Fitting a minibinder to a Bacteroidota/Chlorobiota response regulator

A binder that covers greasy side chains interspersed with charges and exposed backbone has to displace water without stranding polar groups. That was the problem posed by this site on a DNA-binding response regulator from the Bacteroidota/Chlorobiota group. Every verdict on binding, like every structure, came from calculation rather than measurement.

The target sequence, possibly only part of the protein: MNILIIEDEDSAATQLTAMVAVHFEQVDFAPVIDNVEDARDFLAARPAIDLIFLDINLSDGLSFSIFKDMVIDTPIIFTTAYDQYAIQAFELNSIDYLLKPIRSEKLTQAIDKFKRLDSRQQMLPDLQSIEKVRMLINAAGTYKRNFLVPYKDKLIPLGVADIAWFELQHTLVRGMTHDKASYFMEEKSLEELGAILDPWEFYRANRQFLVSRKAIKEVQHYFNGRLYVHVLPAPPEKILISKAKAGHFKAWMRSR

The starting 63-residue minibinder: SDMETLVRNEMLLRSLKRLLEKVQEEERRRGGATKESREMVVWLQMMIAVTENYIRIAERRLQ

Predicted starting complex, target first:
């Protein structure tokens, strides 16, 4: 077992090393790294490390900035001095997170979780953790829920939940409701709409269509490995998913 | 599957980036960060970085 500790306080690193060592029959510790720059250089050489303990704040910056320059497959347990509120938020995700000063009970729980990981398992949020983050985001009012659309000399309130799909018609975006009402949107592109709408509710099927999950009735295999998405109300053109996106679309359909 | 992992992390990443934007907009409206908002920003930045890393892992596996 090869373990790396990235920590800028010598006493904290020494204490953590001793606490971790009791959990493994055979363990080798790499030299402690105390800054982001050296951590980046060390990890870029792809060393044989099985577990990383990573302090969020190091003397030269936020340690997770190393992910900008490289992909890290190795399991990470983060450490931090941030207070209990932040820890509660992280406990709702599958990322292991230890508040300093590190308590033996919490360290044992994190290491036991690491020991249960299959080599194929990633340190990824599970579906329950993802749903809890979505609930937090919804409570914050993060995604658009309502539009005001111009119609003649009026402004019509249009709820996002009432929209079945959006269509790009030349330079105009049209929204179609489940009740077959159609409105031109003030948004000028499907890209703009995609940025403000919940990605669990809407999928960019192709250049011309952004589709609500609720509008999809069935998905049919089509010519050349494409998928034909049947929606209600029926659009003026078939909604086709390219061969290249077919796997991505099916995965999105399964992600509810 | 690696594709399902990719899609879930892509959706999570978009949600995290949107929430970070909202927190920072509120900080600007208020005229500065609080202890709580500063800690939330760091947490969101960490989650974004980790999620981006897992997306890159999944993308490499699907090549």
């Amino acid at each position: 077992m090869n373990i790396l500790i990235i920590e800028d306080e010598d006493s904290a690193a020494t204490q953590l090393t001793a606490m971790v060592a009791v959990h493994f029959e055979q363990v080798d510790f790499a030299p402690v790294i105390d800054n982001v720059e050296d951590a980046r250089d060390f990890l870029a050489a792809r060393p044989a490390i099985d577990l990383i303990f990573l302090d969020i704040n190091l003397s030269d910056g936020l340690s997770f900035s190393i992910f900008k320059d490289m992909v890290i497959d190795t399991p990470i347990i983060f450490t931090t001095a941030y207070d209990q509120y932040a820890i509660q938020a992280f406990e709702l995700n599958s990322i292991d997170y230890l508040l300093k000063p590190i308590r033996s009970e919490k360290l044992t729980q994190a290491i036991d979780k690491f020991k249960r990981l299959d080599s194929r398992q990633q340190m990824l949020p599970d579906l329950q953790s993802i749903e809890k983050v979505r609930m937090l985001i919804n409570a914050a009012g993060t995604y658009k829920r309502n539009f005001l659309v111009p119609y003649k000399d009026k402004l019509i309130p249009l709820g996002v939940a009432d929209i079945a799909w959006f269509e790009l018609q030349h330079t105009l975006v049209r929204g179609m409701t489940h009740d077959k009402a159609s409105y031109f949107m003030e948004e000028k592109s499907l890209e703009e709409l995609g940025a403000i709408l919940d990605p669990w509710e809407f999928y960019r099927a192709n250049r011309q269509f952004l589709v609500s999950r609720k509008a999809i009735k069935e998905v049919q295999h089509y010519f050349n490995g494409r998928l034909y998405v049947h929606v209600l109300p029926a659009p003026p053109e078939k909604i086709l998913i390219s061969k290249a996106k077919a796997g991505h679309f099916k995965a999105w359909m399964r992600s509810r | 599957s690696d594709m399902e992992t990719l899609v879930r992390n892509e959706m999570l990443l978009r949600s995290l980036k949107r929430l970070l934007e909202k927190v920072q907009e509120e900080e600007r409206r208020r005229g500065g960060a609080t202890k709580e908002s500063r800690e939330m920003v760091v947490w969101l930045q960490m989650m974004i970085a980790v999620t981006e890393n897992y997306i890159r892992i999944a993308e490499r596996r699907l090549q």

The binder's first helix ran past target I137, P199 and H248, and its second past target F64, F67 and F90. Each step mutated the best design so far, called the baseline.

Step 1. Changing V to D at position 42 and W to L at position 43 left predicted affinity about the same. On the second helix, D42 gave up target F64 and hydrogen-bonded to target Y82, while L43 added contacts with target Y82, A86 and I87. Gains and losses may have cancelled, and the baseline stayed.

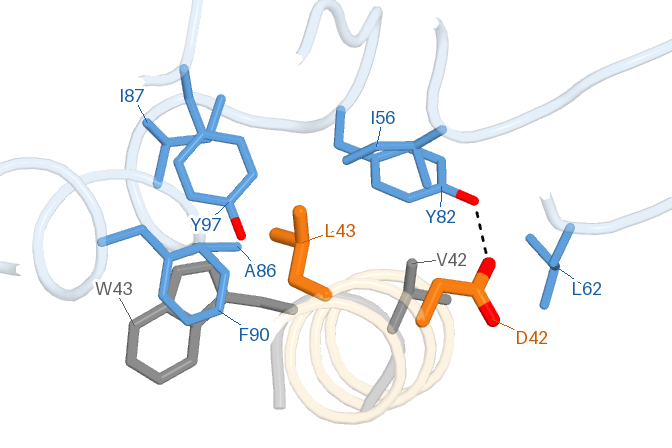
V to D at position 42 and W to L at position 43, with old side chains gray, new ones orange, and target residues including Y82 and F90 blue. These views use one predicted model apiece and draw its polar contacts as dashes; the discussion ignores those that don't recur across predictions.

Step 2. Predicted affinity decreased with V to I at position 7, R to V at position 18, Q to Y at position 45 and N to V at position 53. No reliable pose emerged, so the cause was unclear, although the original R18 and N53 had both hydrogen-bonded to target backbone.

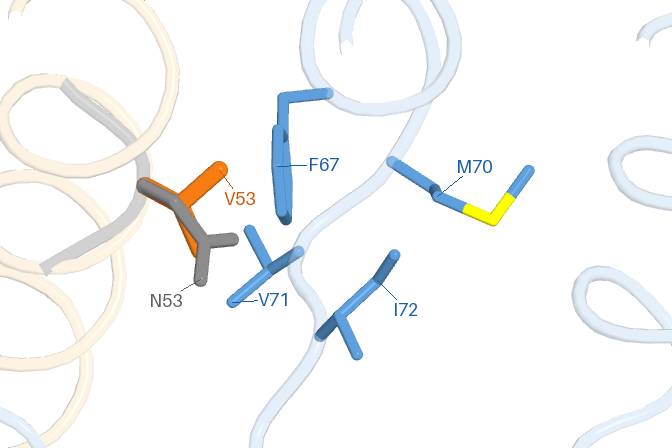
N to V at position 53, laid onto the earlier pose beside target F67 and I72.

Step 3. R to F at position 18 greatly increased predicted affinity and entered the baseline. On the first helix, arginine had bonded to the backbone of target T142; phenylalanine lay against target I137, T142 and Y143. Burying a ring there probably repaid the lost hydrogen bond.

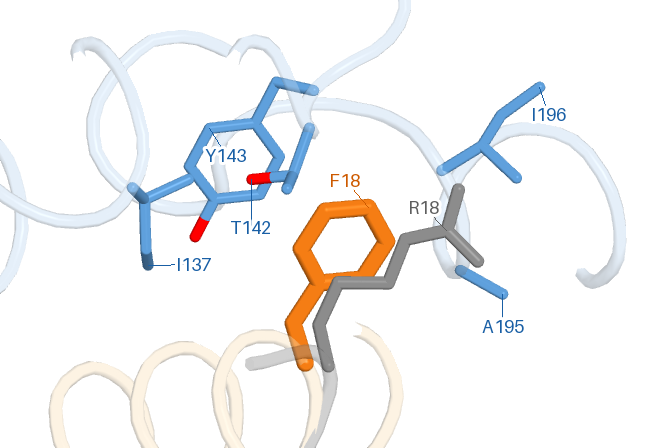
R to F at position 18, with target I137, T142 and Y143.

Step 4. M to D at position 47 was disfavored by the calculation. This second-helix methionine had touched target F90, L92 and I95, whereas aspartate reached only I95. A short, charged side chain presumably covered that greasy patch poorly.

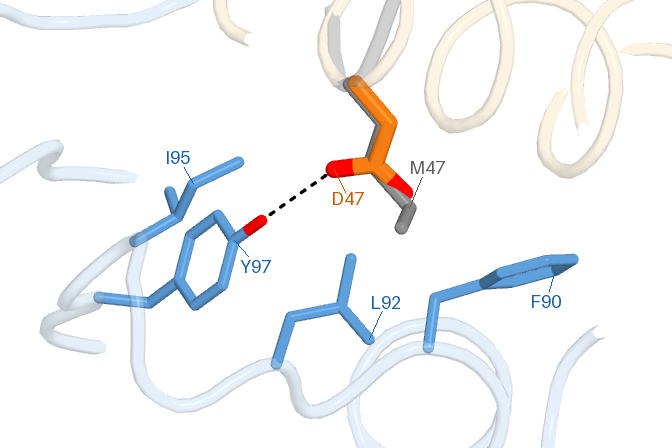
M to D at position 47, with target F90, L92 and I95.

Step 5. Together, T to F at position 5, S to M at position 15, N to F at position 53 and R to A at position 61 sharply decreased predicted affinity. Binder M15 gained neighbors including target V133 and I137, but hydrogen bonds to target Y143 and the I72 backbone disappeared. The added nonpolar contact may not have compensated.

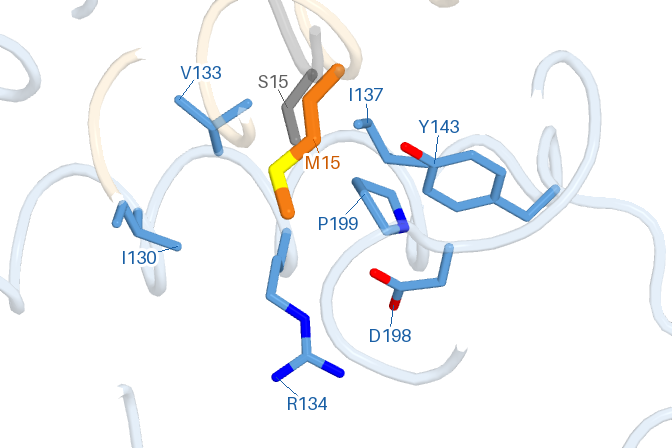
S to M at position 15, with target V133, I137 and Y143.

Step 6. E to Q at position 4 with F to H at position 18 was strongly disfavored by the calculation. Binder position 4 switched from target L124 to A251, and H18 kept only target Y143. Losing the phenylalanine's broader coverage was a plausible cause, though not tested alone.

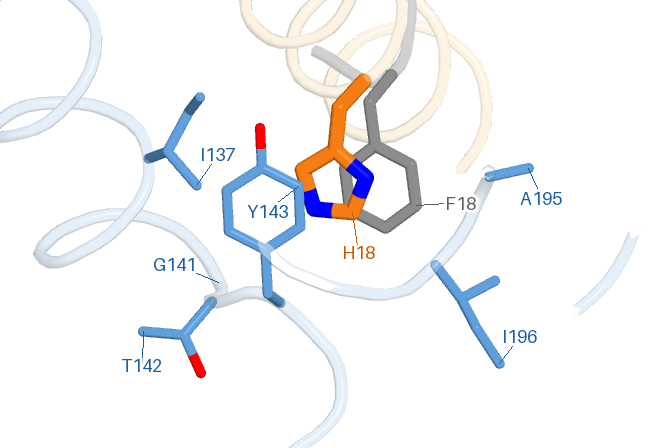
F to H at position 18, with target I137, T142 and Y143.

Step 7. R to Q at position 8, S to H at position 15, K to Q at position 22 and W to L at position 43 hardly moved predicted affinity, and none was kept. Binder H15 preserved the bond to target Y143 while reaching R134, I137 and P199. Binder Q8 lacked arginine's bond to the target P125 backbone, perhaps offsetting that gain.

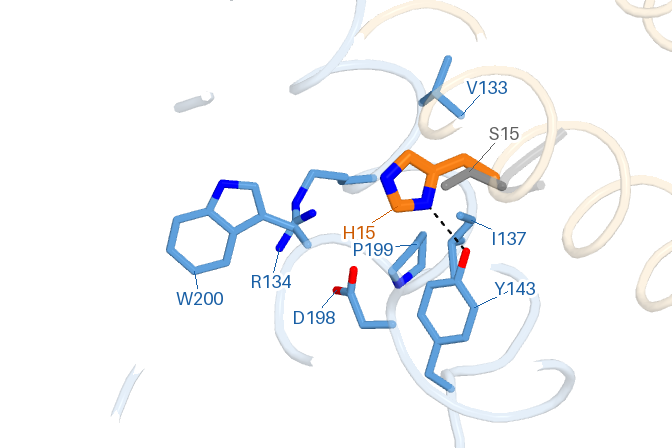
S to H at position 15, with target R134, Y143 and P199.

Step 8. With S to H at position 15 and M to D at position 47, predicted affinity increased, and both joined the baseline. Because the aspartate alone had been disfavored, the credit pointed to histidine. It apparently improved on serine by keeping the bond to target Y143 while filling space beside R134, I137 and P199.

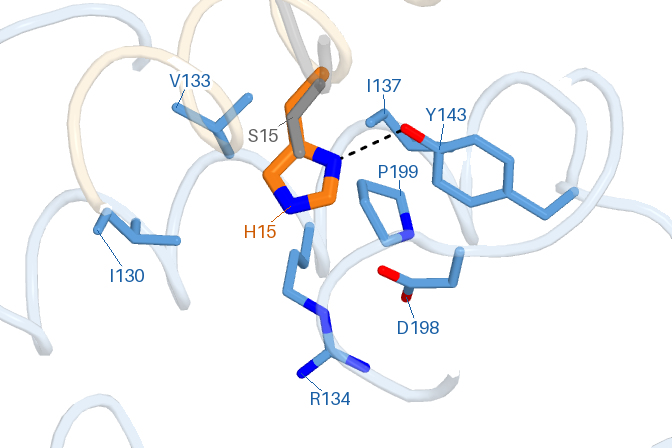
S to H at position 15, with target R134, I137 and Y143.

Step 9. M to W at position 11, H to M at position 15, L to V at position 16 and F to Y at position 18 brought a large decrease in predicted affinity. Binder W11 gained contacts, but M15 lost the bond to target Y143, V16 left target V133, and Y18 left target I137. Any of these first-helix changes could have contributed.

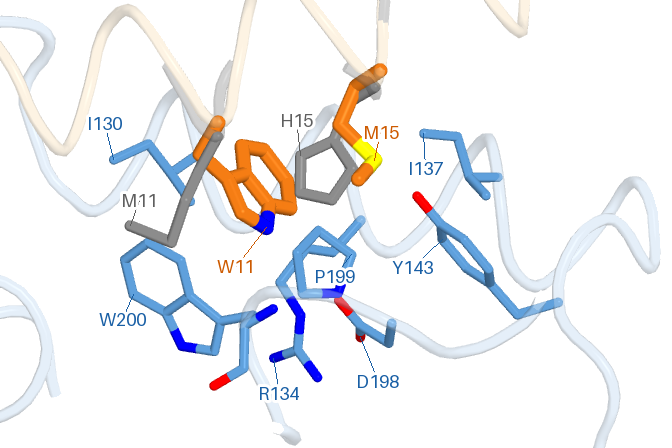
H to M at position 15 and M to W at position 11, with target Y143, P199 and W200.

Step 10. R to Y at position 8, E to Q at position 10, R to E at position 14 and E to R at position 39 were heavily disfavored by the calculation. Binder Q10 still bonded to target H248, but R39 only grazed target Y82. The replaced arginines' bonds to target backbone at P125, G194 and L197 vanished, a likely cost.

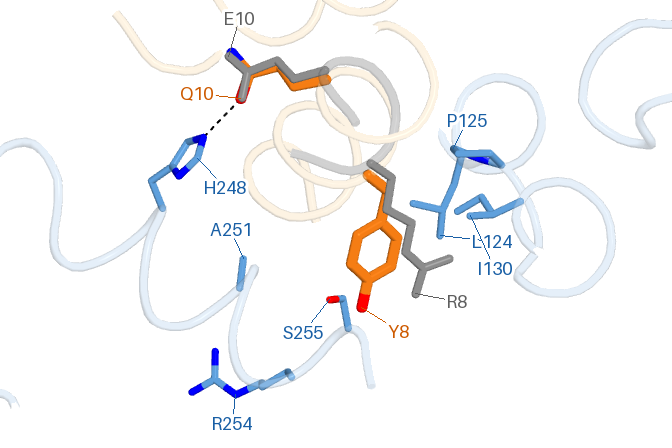
R to Y at position 8 and E to Q at position 10, with target P125 and H248.

Step 11. After R to D at position 14 and L to F at position 44, predicted affinity decreased steeply. Binder position 44 still touched target F90, but the bonds from position 14 to target G194 and L197 were gone. Aspartate's side chain cannot donate hydrogen bonds to backbone carbonyls, which may have been the trouble.

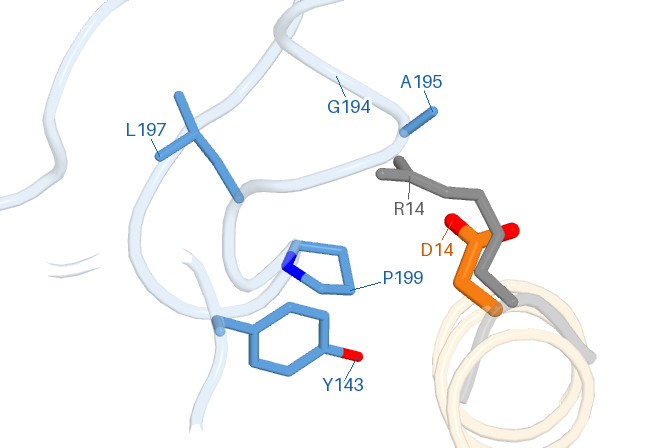
R to D at position 14, with target G194, L197 and P199.

Step 12. M to N at position 3 plus H to R at position 15 greatly decreased predicted affinity. Binder N3 stayed against target G247 and H248. Binder R15 kept the bond to target Y143 and formed a salt bridge with D198, but it lost P199 and approached the positive R134. Repulsion may have outweighed the new pairing.

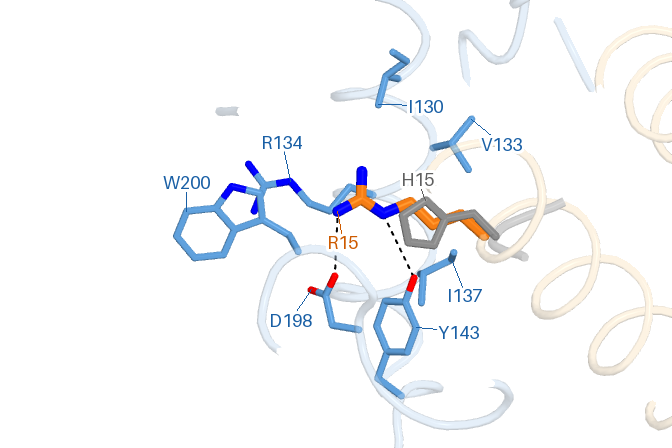
H to R at position 15, with target R134, Y143 and D198.

Step 13. M to R at position 11, L to W at position 12, Q to L at position 45 and R to N at position 60 were strongly disfavored by the calculation. Binder R11 lost target P199, W12 lost target L92, and N60 scarcely reached target V71. Charge and bulk may have disturbed the first helix's nonpolar fit.

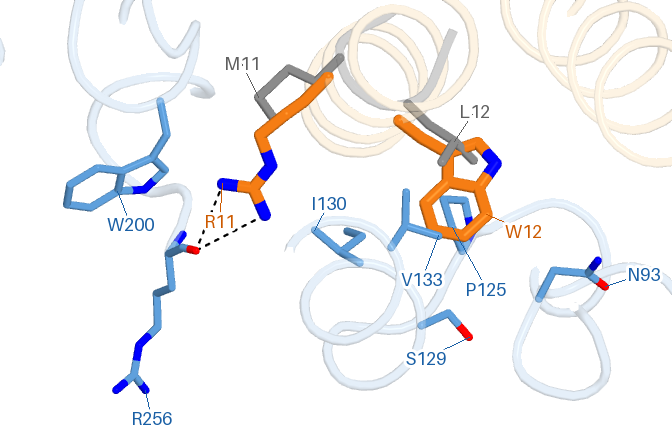
L to W at position 12 and M to R at position 11, with target P125, V133 and W200.

Step 14. E to S at position 4 and Y to M at position 54 sharply decreased predicted affinity. Binder position 4 remained peripheral. On the second helix, M54 kept tyrosine's neighbors, target S94 and M123, but not its bond to the S94 backbone, suggesting that the hydroxyl mattered.

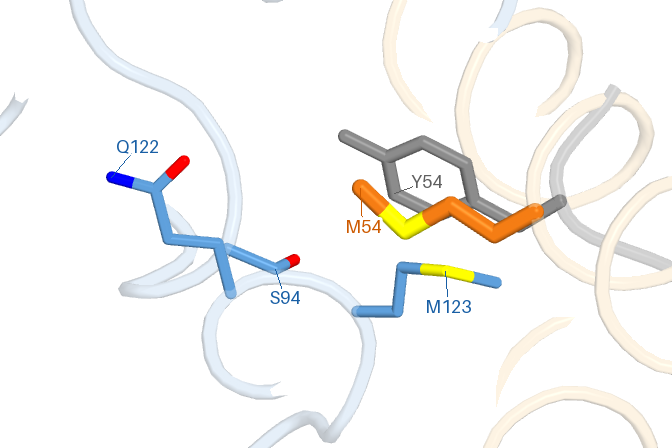
Y to M at position 54, with target S94, Q122 and M123.

Step 15. For H to A at position 15, V to T at position 42, D to M at position 47 and A to G at position 49, the decrease in predicted affinity was large. The binder could not be placed reliably, so contacts offered no explanation. Removing the histidine ring and adding helix-loosening glycine were both suspects.

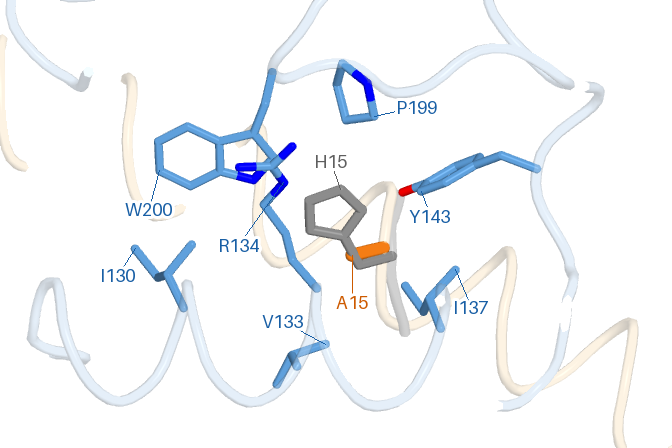
H to A at position 15, with target I137, Y143 and P199.

Step 16. L to F at position 19, E to I at position 39, M to R at position 46 and A to L at position 49 were heavily disfavored by the calculation. Most contacts persisted, but binder R46 lost target I56 and sat among target F64, F78 and I95. Burying a charge there was probably costly.

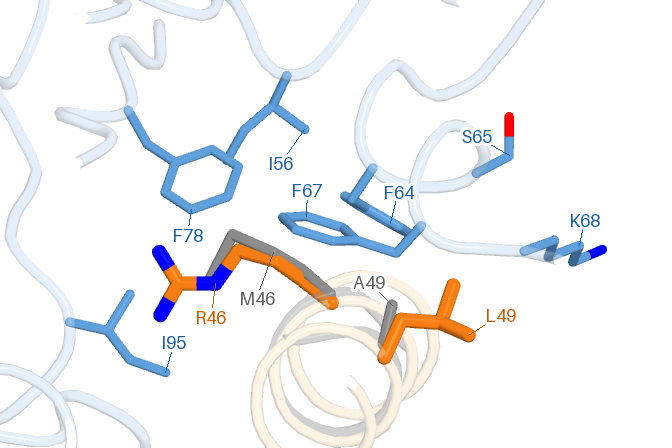
M to R at position 46 and A to L at position 49, with target F64, F67 and F78.

Step 17. I to V at position 57 greatly decreased predicted affinity. Late in the second helix, valine still touched target V71, D73 and M123, so its own contacts did not explain the drop. Binder Y54 lost target S94, hinting at a shift in how the helix sat.

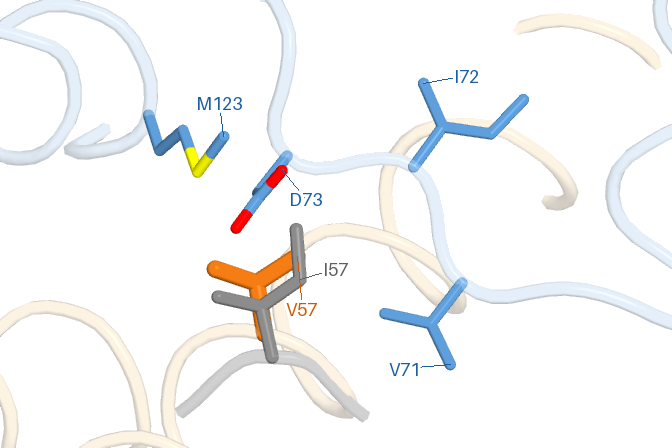
I to V at position 57, with target V71, D73 and M123.

Step 18. E to D at position 4, R to A at position 30, W to L at position 43 and L to A at position 44 were favored by the calculation and kept. Binder D4 gained a salt bridge with target R254, while L43 exchanged target I56, T80 and a backbone bond to F90 for contacts with Y82 and A86. Binder A44 still met target F90, and A30 had no lasting partner. The salt bridge may have helped, but no mutation was isolated.

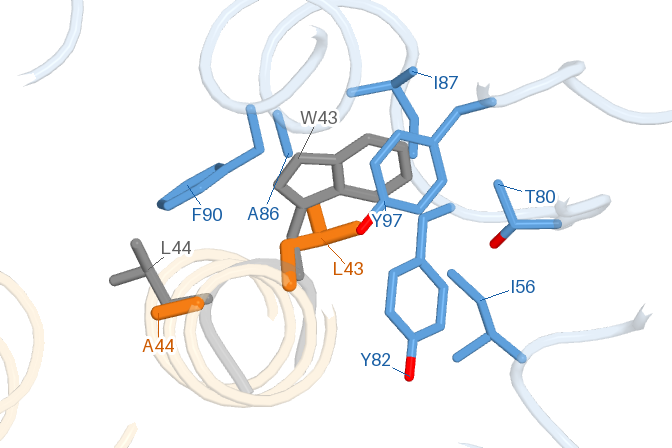
W to L at position 43 and L to A at position 44, with target Y82, I87 and F90.

The best design carried D4, H15, F18, A30, L43, A44 and D47, and its predicted affinity was far above that of the start, with a confidently modelled interface.

Its sequence: SDMDTLVRNEMLLRHLKFLLEKVQEEERRAGGATKESREMVVLAQMDIAVTENYIRIAERRLQ

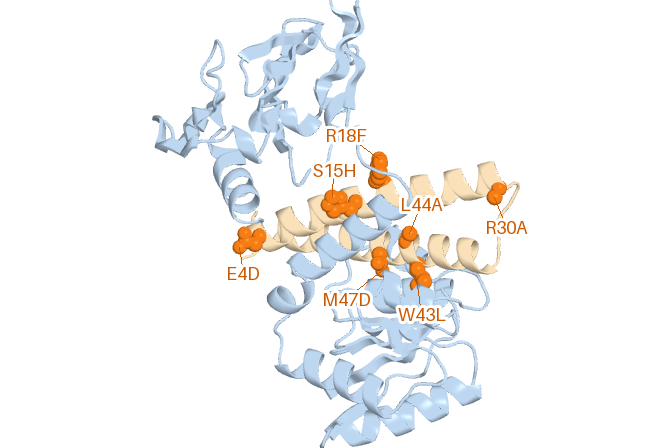
The whole final complex, with the target pale blue, the binder pale orange and side chains differing from the start as orange spheres.

The predictions most clearly favored two features of the binder's first helix: a nonpolar ring at position 18, against target I137 and Y143, and a histidine at position 15 that both filled space and hydrogen-bonded to Y143. On the second helix, they preferred isoleucine to valine at position 57. Grouped mutations gave weaker support for backbone-bonding R8, R14 and Y54 on the binder, nonpolar M11, L12 and M46, and an aspartate at position 4 facing target R254.

The changes to avoid appeared to be removing those hydrogen bonds, placing positive charge beside target R134, and pushing charge into greasy patches. Even the retained binder D47 was disfavored relative to methionine when tested alone.